The target is the UPF0102 protein NE646_04755 from Bittarella massiliensis.

Target sequence: MRERGRGMKSTSGILGEVEAARLARRKGYQILRSNFTCRYGELDLVVADGDTLVIMEVKTRLQNALYTPAEAVTRQKQERIKLATNVFLAAQQLDDVQVRFDVVEVIMDEAFEVVSVNHLEDAFR

Starting minibinder sequence: MLTKKQQKYLKVFKLLLKLFDDDIDLAFQMFMSILESNGLGGNDEELIKAFERQNDKEEKEKKKQ

Predicted complex (target, then binder):
């Protein structure tokens, strides 16, 4: 697949990322970057929780879908996130920064109302 | 003189400002992320409706004080 269409997001995906950013703010995190993209992958949200850099992967689902943590972020996706994180750190000239990978799960109904938000801290390494 | 498309995108940005309590840097960053991911099209009307509903909900909650 060529790259020209890679930024295309569904309405629920966009709304989920906005809701995750609102969650991060409510938790007192400082949002450093949204939608960081490099050739290795993408980072949905990059935030600071004190001295810890937190990479938040946002997953949006409709309410009537069953889900499990194992289906949220595949190992292949985890590796791409880690590579993109290294690119981000290098670009910001950040060394010896503690990094944590979280998942924010946003569940919506068919009218795009947020039903629940589940923040899984330290969801993968 | 804004085009219809420009009017829609300005509306999205204003809705993001309200959602992020007038944090202009964050609202603009989220706005640019939306533009870059959607390209030239998509479900602008559906997205605008969703943001409008979210803002209306928050306005009602603020008025309950």
């Amino acid at each position: 697949m060529r790259e020209r269409g890679r930024g295309m997001k569904s309405t629920s995906g966009i709304l989920g990322e906005v809701e995750a950013a609102r969650l991060a703010r409510r938790k007192g995190y400082q949002i450093l970057r949204s939608n960081f993209t490099c050739r290795y992958g993408e980072l949905d949200l990059v935030v600071a929780d004190g001295d810890t850099l937190v990479i938040m992967e946002v997953k949006t689902r409709l309410q009537n879908a069953l889900y499990t943590p194992a289906e949220a972020v595949t190992r292949q996706k985890q590796e791409r996130i880690k590579l993109a994180t290294n690119v981000f750190l290098a670009a910001q000239q950040l060394d010896d920064v503690q990094v944590r990978f979280d998942v924010v799960e946003v569940i919506m109904d068919e009218a795009f109302e947020v039903v629940s938000v589940n923040h899984l801290e330290d969801a993968f390494r | 003189m804004l085009t219809k498309k420009q009017q829609k995108y300005l509306k999205v940005f204003k809705l993001l400002l309200k959602l992020f309590d007038d944090d202009i840097d964050l609202a603009f960053q989220m706005f640019m992320s939306i533009l870059e991911s959607n390209g030239l099209g998509g479900n602008d009307e559906e997205l605008i409706k969703a943001f409008e509903r979210q803002n209306d909900k928050e306005e009602k909650e603020k008025k309950k004080q």

All structures and effects on binding described here are predicted by computation, and none has been measured.

The first mutant puts lysine in place of the binder's Glu36, which grazes the target's Asn35, and histidine in place of Phe51, which rests on the target's Leu15 and Val18. It ranks far worse than the starting design, which remains the incumbent, the best design so far. No reliable bound arrangement emerges. A polar ring may suit that greasy patch poorly, but the pair does not isolate either mutation.

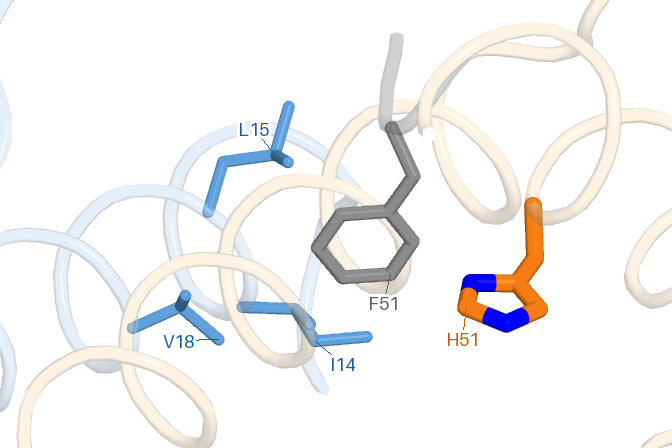
Histidine in place of Phe51, overlaid on the earlier pose near Ile14, Leu15 and Val18, with the old side chain gray, the new one orange and target residues blue. Throughout, dashed lines are the polar contacts of just the one model drawn; the description keeps to bonds found in a majority of the models.

Next comes aspartate in place of Glu58, which forms a salt bridge with the target's Arg22. This is predicted to improve binding greatly, and the mutant becomes the incumbent. The bridge persists, so the contacts do not explain the gain, though a shorter side chain may give up less freedom in pairing with arginine.

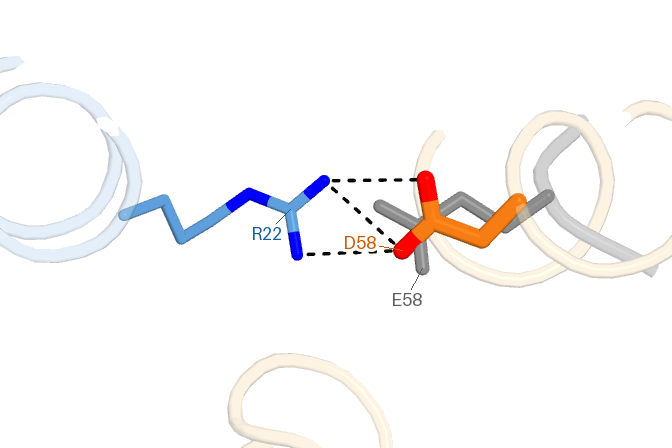
Aspartate in place of Glu58, with the target's Arg22.

Tyrosine goes in place of Leu19, which makes a backbone hydrogen bond with the target's Arg22. The mutant ranks far worse. The ring lies against the target's Val18 and Arg22, but the hydrogen bond is gone, suggesting that the extra bulk shifts the binder.

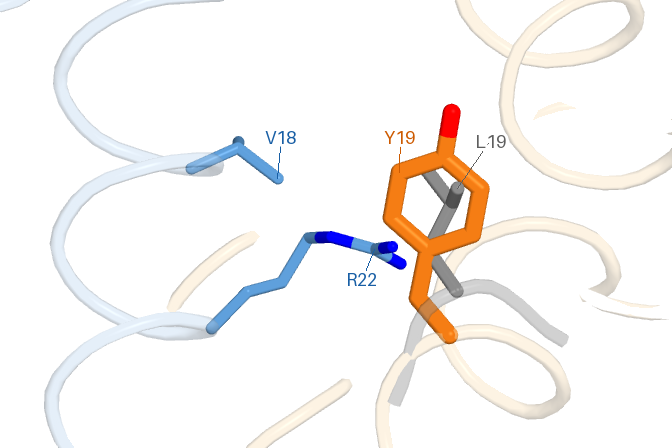
Tyrosine in place of Leu19, with the target's Val18 and Arg22.

Methionine in place of Asp58 alters the partner of the target's Arg22 again. The mutation is predicted to be deleterious. Methionine only brushes the arginine, and the binder's Leu19 loses its hydrogen bond there too. The negative charge probably helps hold this region together.

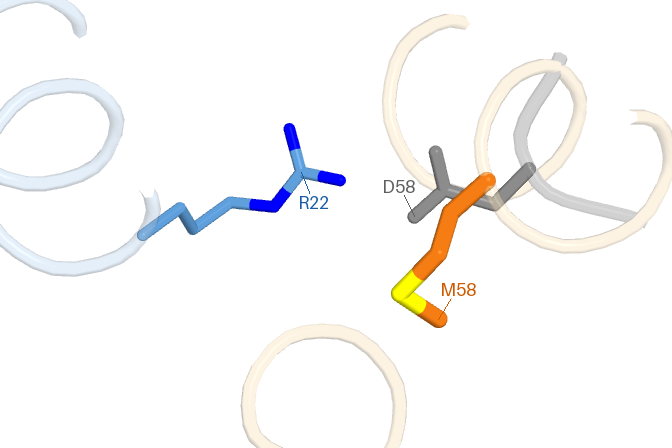
Methionine in place of Asp58, with the target's Arg22.

The next mutant has isoleucine in place of Leu26, which touches the target's Arg25 and Ile31, and methionine in place of Leu47, which touches its Thr11, Ile14 and Leu15. The pair is predicted to be neutral and is not kept. Ile26 retains only Ile31, while Met47 preserves the leucine's contacts. Both sites seem to tolerate a similar hydrophobic side chain.

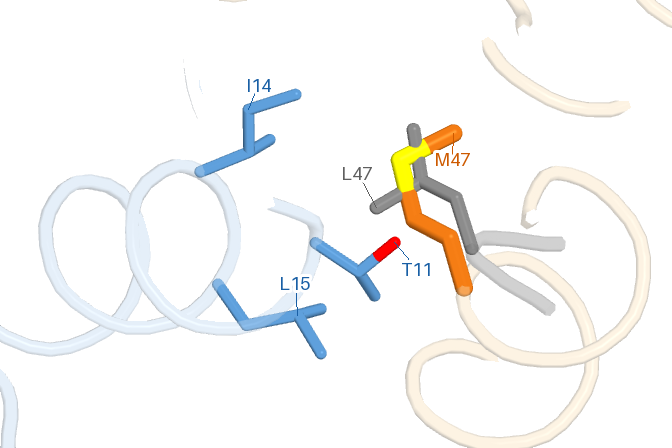
Methionine in place of Leu47, with the target's Thr11, Ile14 and Leu15.

Leucine in place of Gln29, which hydrogen-bonds to the backbone of the target's Ser34, comes with lysine in place of Arg53, which bonds to the backbone of the target's Ala111 and forms a salt bridge with its Glu113. The mutant ranks better, and both mutations join Asp58 in the incumbent. Leu29 settles against the target's Arg33 and Ser34, while Lys53 scarcely reaches Ala111. The binder's Leu16 gains contact with the target's Val18, and Met30 with its Ala21 and Ser34. Closer packing may outweigh the lost polar bonds, though neither mutation can be credited alone.

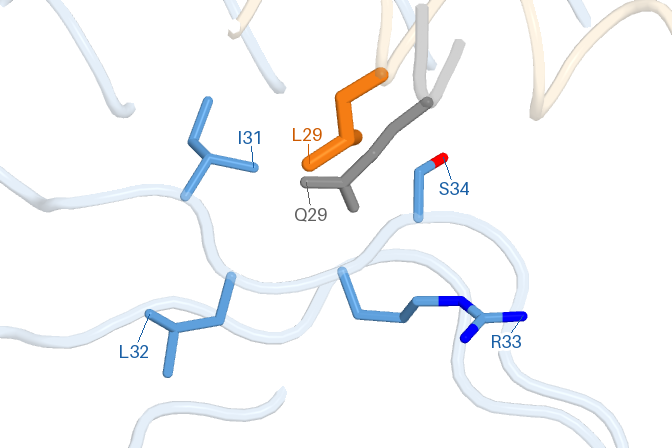
Leucine in place of Gln29, with the target's Ile31, Leu32, Arg33 and Ser34.

Tyrosine in place of Leu19 is now tried in this incumbent, where the leucine both touches the target's Arg22 and makes a backbone bond with it. The change is predicted to impair binding. That bond survives, and tyrosine adds contact with the target's Val18 and a hydrogen bond to its Glu19. However, the binder's Asp21 stops resting on the target's Arg25, so the ring may gain its contacts at a neighbor's expense.

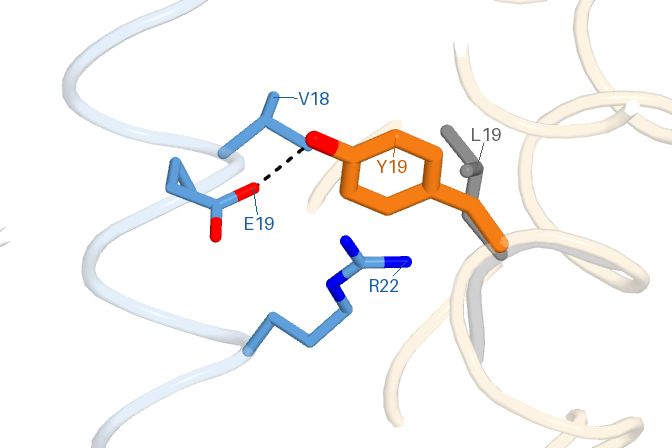
Tyrosine in place of Leu19, with the target's Val18, Glu19 and Arg22.

Phenylalanine in place of Leu19 brings a ring without a hydroxyl to the same site beside the target's Arg22. It ranks far worse. The ring meets the target's Val18, Glu19 and Arg22, but the backbone bond is lost, as is the packing of the binder's Asp21 against Arg25. Aromatic bulk looks like the shared problem.

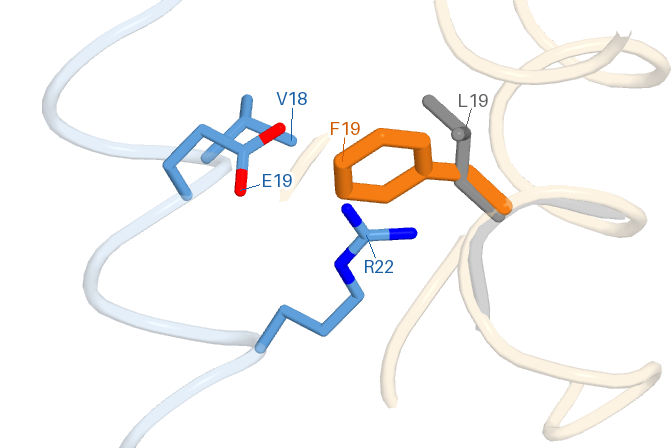
Phenylalanine in place of Leu19, with the target's Val18, Glu19 and Arg22.

Another mutant combines tyrosine in place of Leu19, next to the target's Arg22, with lysine in place of Glu36, which has no lasting target contact. It ranks worse. Tyr19 again bonds to the target's Glu19, while Lys36 bonds to the backbone of the target's Asn35 but sits near the like charge of its Arg33. Tyrosine alone also ranks worse, so the lysine offers no evident rescue.

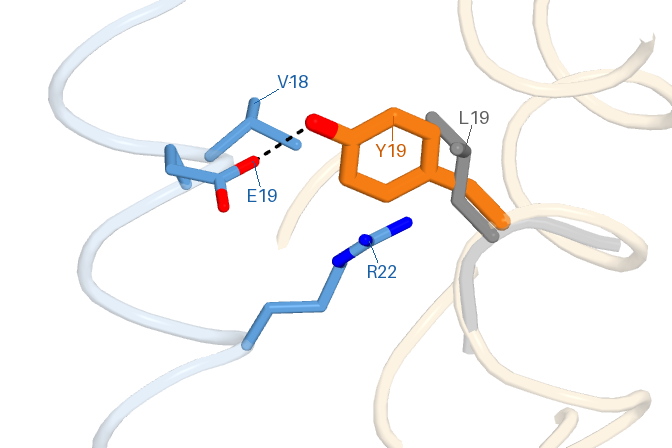
Tyrosine in place of Leu19, with the target's Val18, Glu19 and Arg22.

Glutamine goes in place of Phe20, whose ring covers the target's Val18, Ala21 and Arg22. The mutation is predicted to be strongly deleterious. Glutamine hydrogen-bonds to the target's Arg25 and the backbone of Val18, but the binder's Leu19, Leu26 and Leu29 each lose packing. Polar bonds apparently cannot replace the ring's hydrophobic cover.

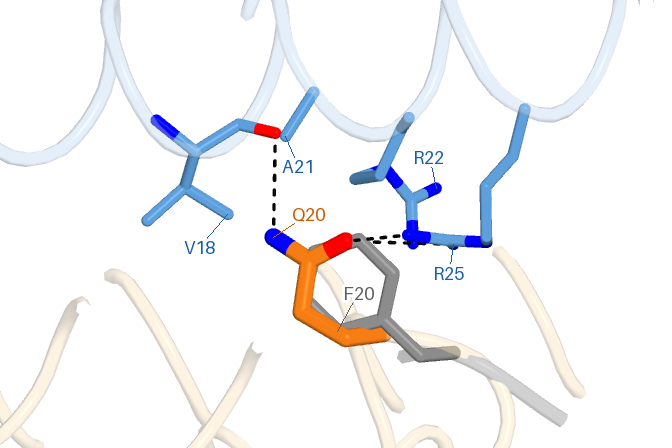
Glutamine in place of Phe20, with the target's Val18, Ala21, Arg22 and Arg25.

Isoleucine in place of Ala50 enlarges a side chain that touches the target's Leu15. The mutant ranks worse. Isoleucine keeps that contact and also reaches the target's Phe112, so the contacts do not explain the decline. A branched residue may fit this helical position less comfortably than alanine.

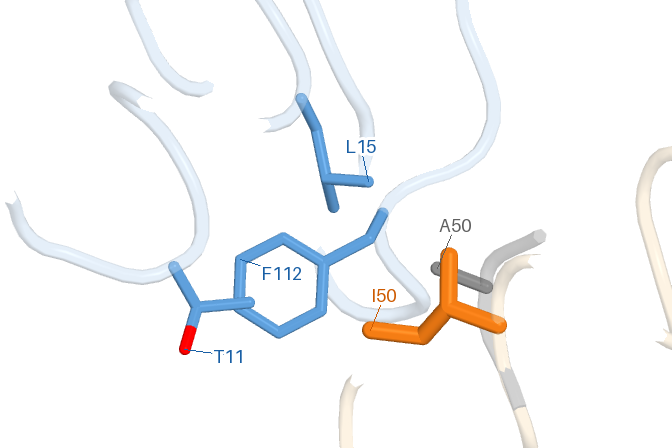
Isoleucine in place of Ala50, with the target's Thr11, Leu15 and Phe112.

With threonine in place of Phe51, the ring on the target's Leu15 and Val18 gives way to a small polar group. Binding is predicted to be greatly impaired. Threonine hardly reaches Leu15, and both it and the binder's Leu16 lose contact with Val18, probably leaving the hydrophobic patch poorly covered.

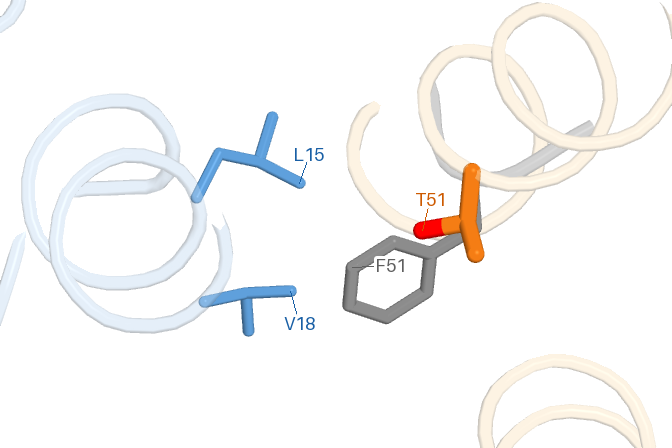
Threonine in place of Phe51, with the target's Leu15 and Val18.

Tyrosine then goes in place of Ile34, which leans on the target's Ile14. This ranks worse. Tyrosine finds no stable partner, and the binder's Asn38 loses touch with the target's Met8. The long ring probably cannot fit where the compact isoleucine sits.

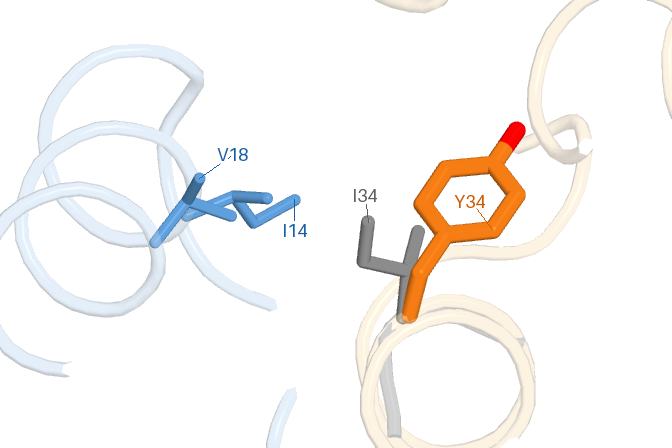
Tyrosine in place of Ile34, with the target's Ile14 and Val18.

Tryptophan in place of Phe20 sets a larger ring at the site on the target's Val18, Ala21 and Arg22. The mutant ranks far worse. Tryptophan reaches the target's Arg25 but leaves Val18, and the binder's Asp21 loses its salt bridge to Arg25. The site seems to need phenylalanine's size as well as its hydrophobicity.

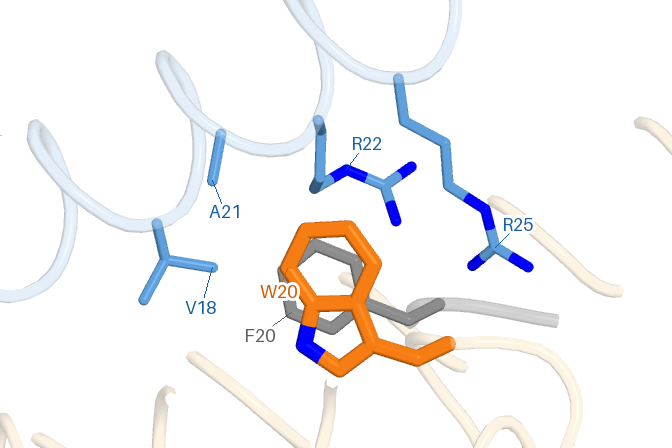
Tryptophan in place of Phe20, with the target's Val18, Ala21, Arg22 and Arg25.

Lysine in place of Phe20, the ring over the target's Val18, Ala21 and Arg22, is paired with glutamate in place of Asp21, the salt-bridge partner of the target's Arg25. Together they are predicted to be strongly deleterious, and the binder's placement becomes uncertain. Trading the ring for a positive charge among arginines is a plausible cause, though the glutamate may contribute.

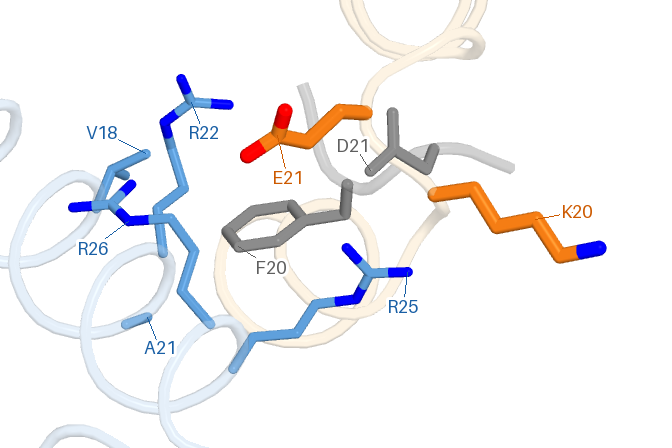
Lysine in place of Phe20 and glutamate in place of Asp21, overlaid on the earlier pose near the target's Val18, Ala21, Arg22, Arg25 and Arg26.

Serine in place of Phe51 revisits the contact with the target's Leu15 and Val18. It ranks far worse. Like threonine, serine only skims Leu15 and misses Val18, supporting the inference that this patch needs a large nonpolar partner.

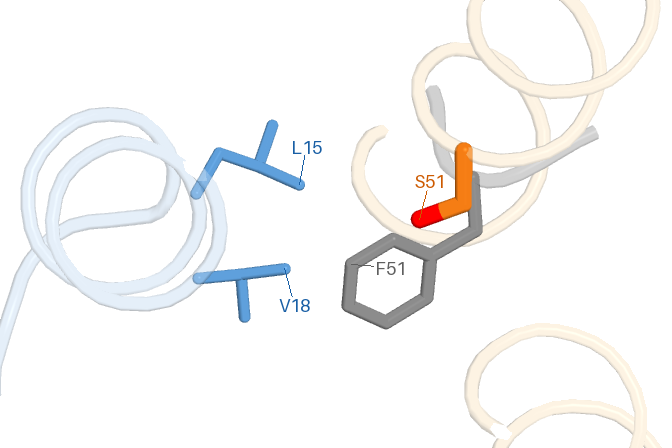
Serine in place of Phe51, with the target's Leu15 and Val18.

Leucine goes in place of Lys53, which lightly touches the target's Ala111. The effect is predicted to be neutral, and lysine stays. Leucine lies against the target's Glu113, which gains a salt bridge with the binder's Lys57. A charge at position 53 appears dispensable.

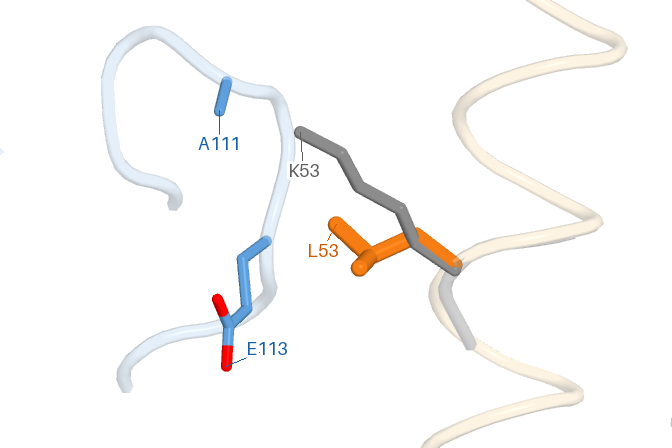
Leucine in place of Lys53, with the target's Ala111 and Glu113.

Valine in place of Ser37, which touches the target's Lys9, accompanies isoleucine in place of Leu47, which touches its Ile14 and Leu15. The mutant ranks about level with the incumbent and is not adopted. Val37 adds contact with the target's Asn35 while Ile47 gives up Leu15, so small gains and losses may cancel.

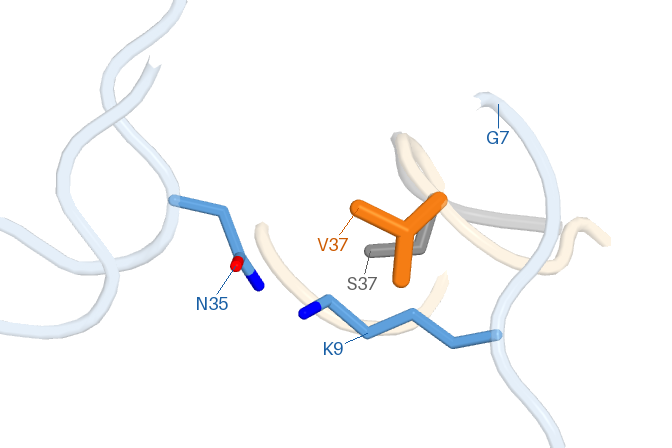
Valine in place of Ser37, with the target's Gly7, Lys9 and Asn35.

Phenylalanine in place of Leu19 and lysine in place of Asp58 change two partners of the target's Arg22, one making a backbone bond and the other a salt bridge. The pair is predicted to impair binding severely. Both new residues touch Arg22, but neither bond survives. Phenylalanine alone already ranks far worse, so the cost of the charge reversal cannot be separated out.

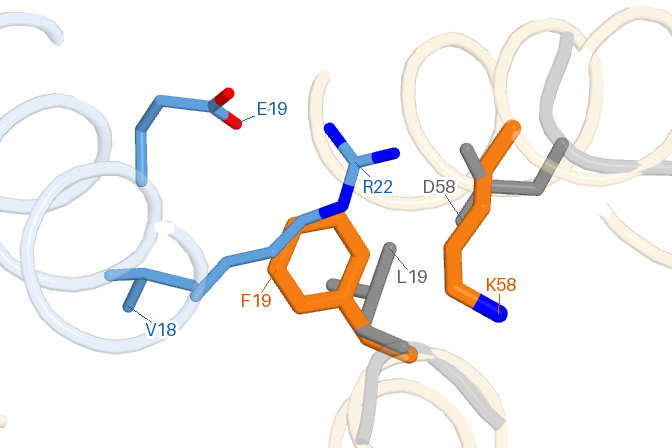
Phenylalanine in place of Leu19 and lysine in place of Asp58, with the target's Val18, Glu19 and Arg22.

The best design overall carries Leu29, Lys53 and Asp58. It ranks far better than the start, and its interface is predicted with confidence.

Final sequence: MLTKKQQKYLKVFKLLLKLFDDDIDLAFLMFMSILESNGLGGNDEELIKAFEKQNDKDEKEKKKQ

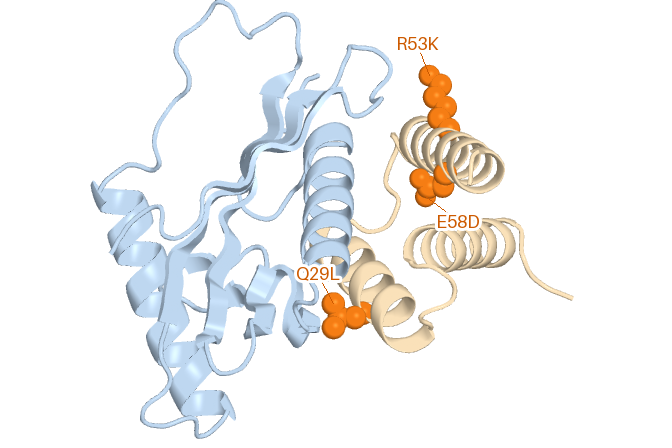
The final complex, with the target pale blue, the binder pale orange and side chains that differ from the start as orange spheres.

The predictions favor a binder that closely covers the target's helical face of Ile14, Leu15, Val18 and Ala21. Phenylalanines at binder positions 20 and 51 carry this patch, supported by compact Ile34, small Ala50 and an aliphatic residue at 47. Beside it, the target's arginines are best met by acids: aspartate at binder position 58 for Arg22, and Asp21, never changed alone, for Arg25. Leucine suits binder position 19, and Leu29 with Lys53 is favored as a pair, although 53 also accepts leucine.

The predictions disfavor polar replacements for either phenylalanine, tryptophan at 20, aromatic rings at 19 and 34, isoleucine at 50 and loss of the acid at 58. On this target, they reward side chains of fitting size and charge over those that merely add contacts.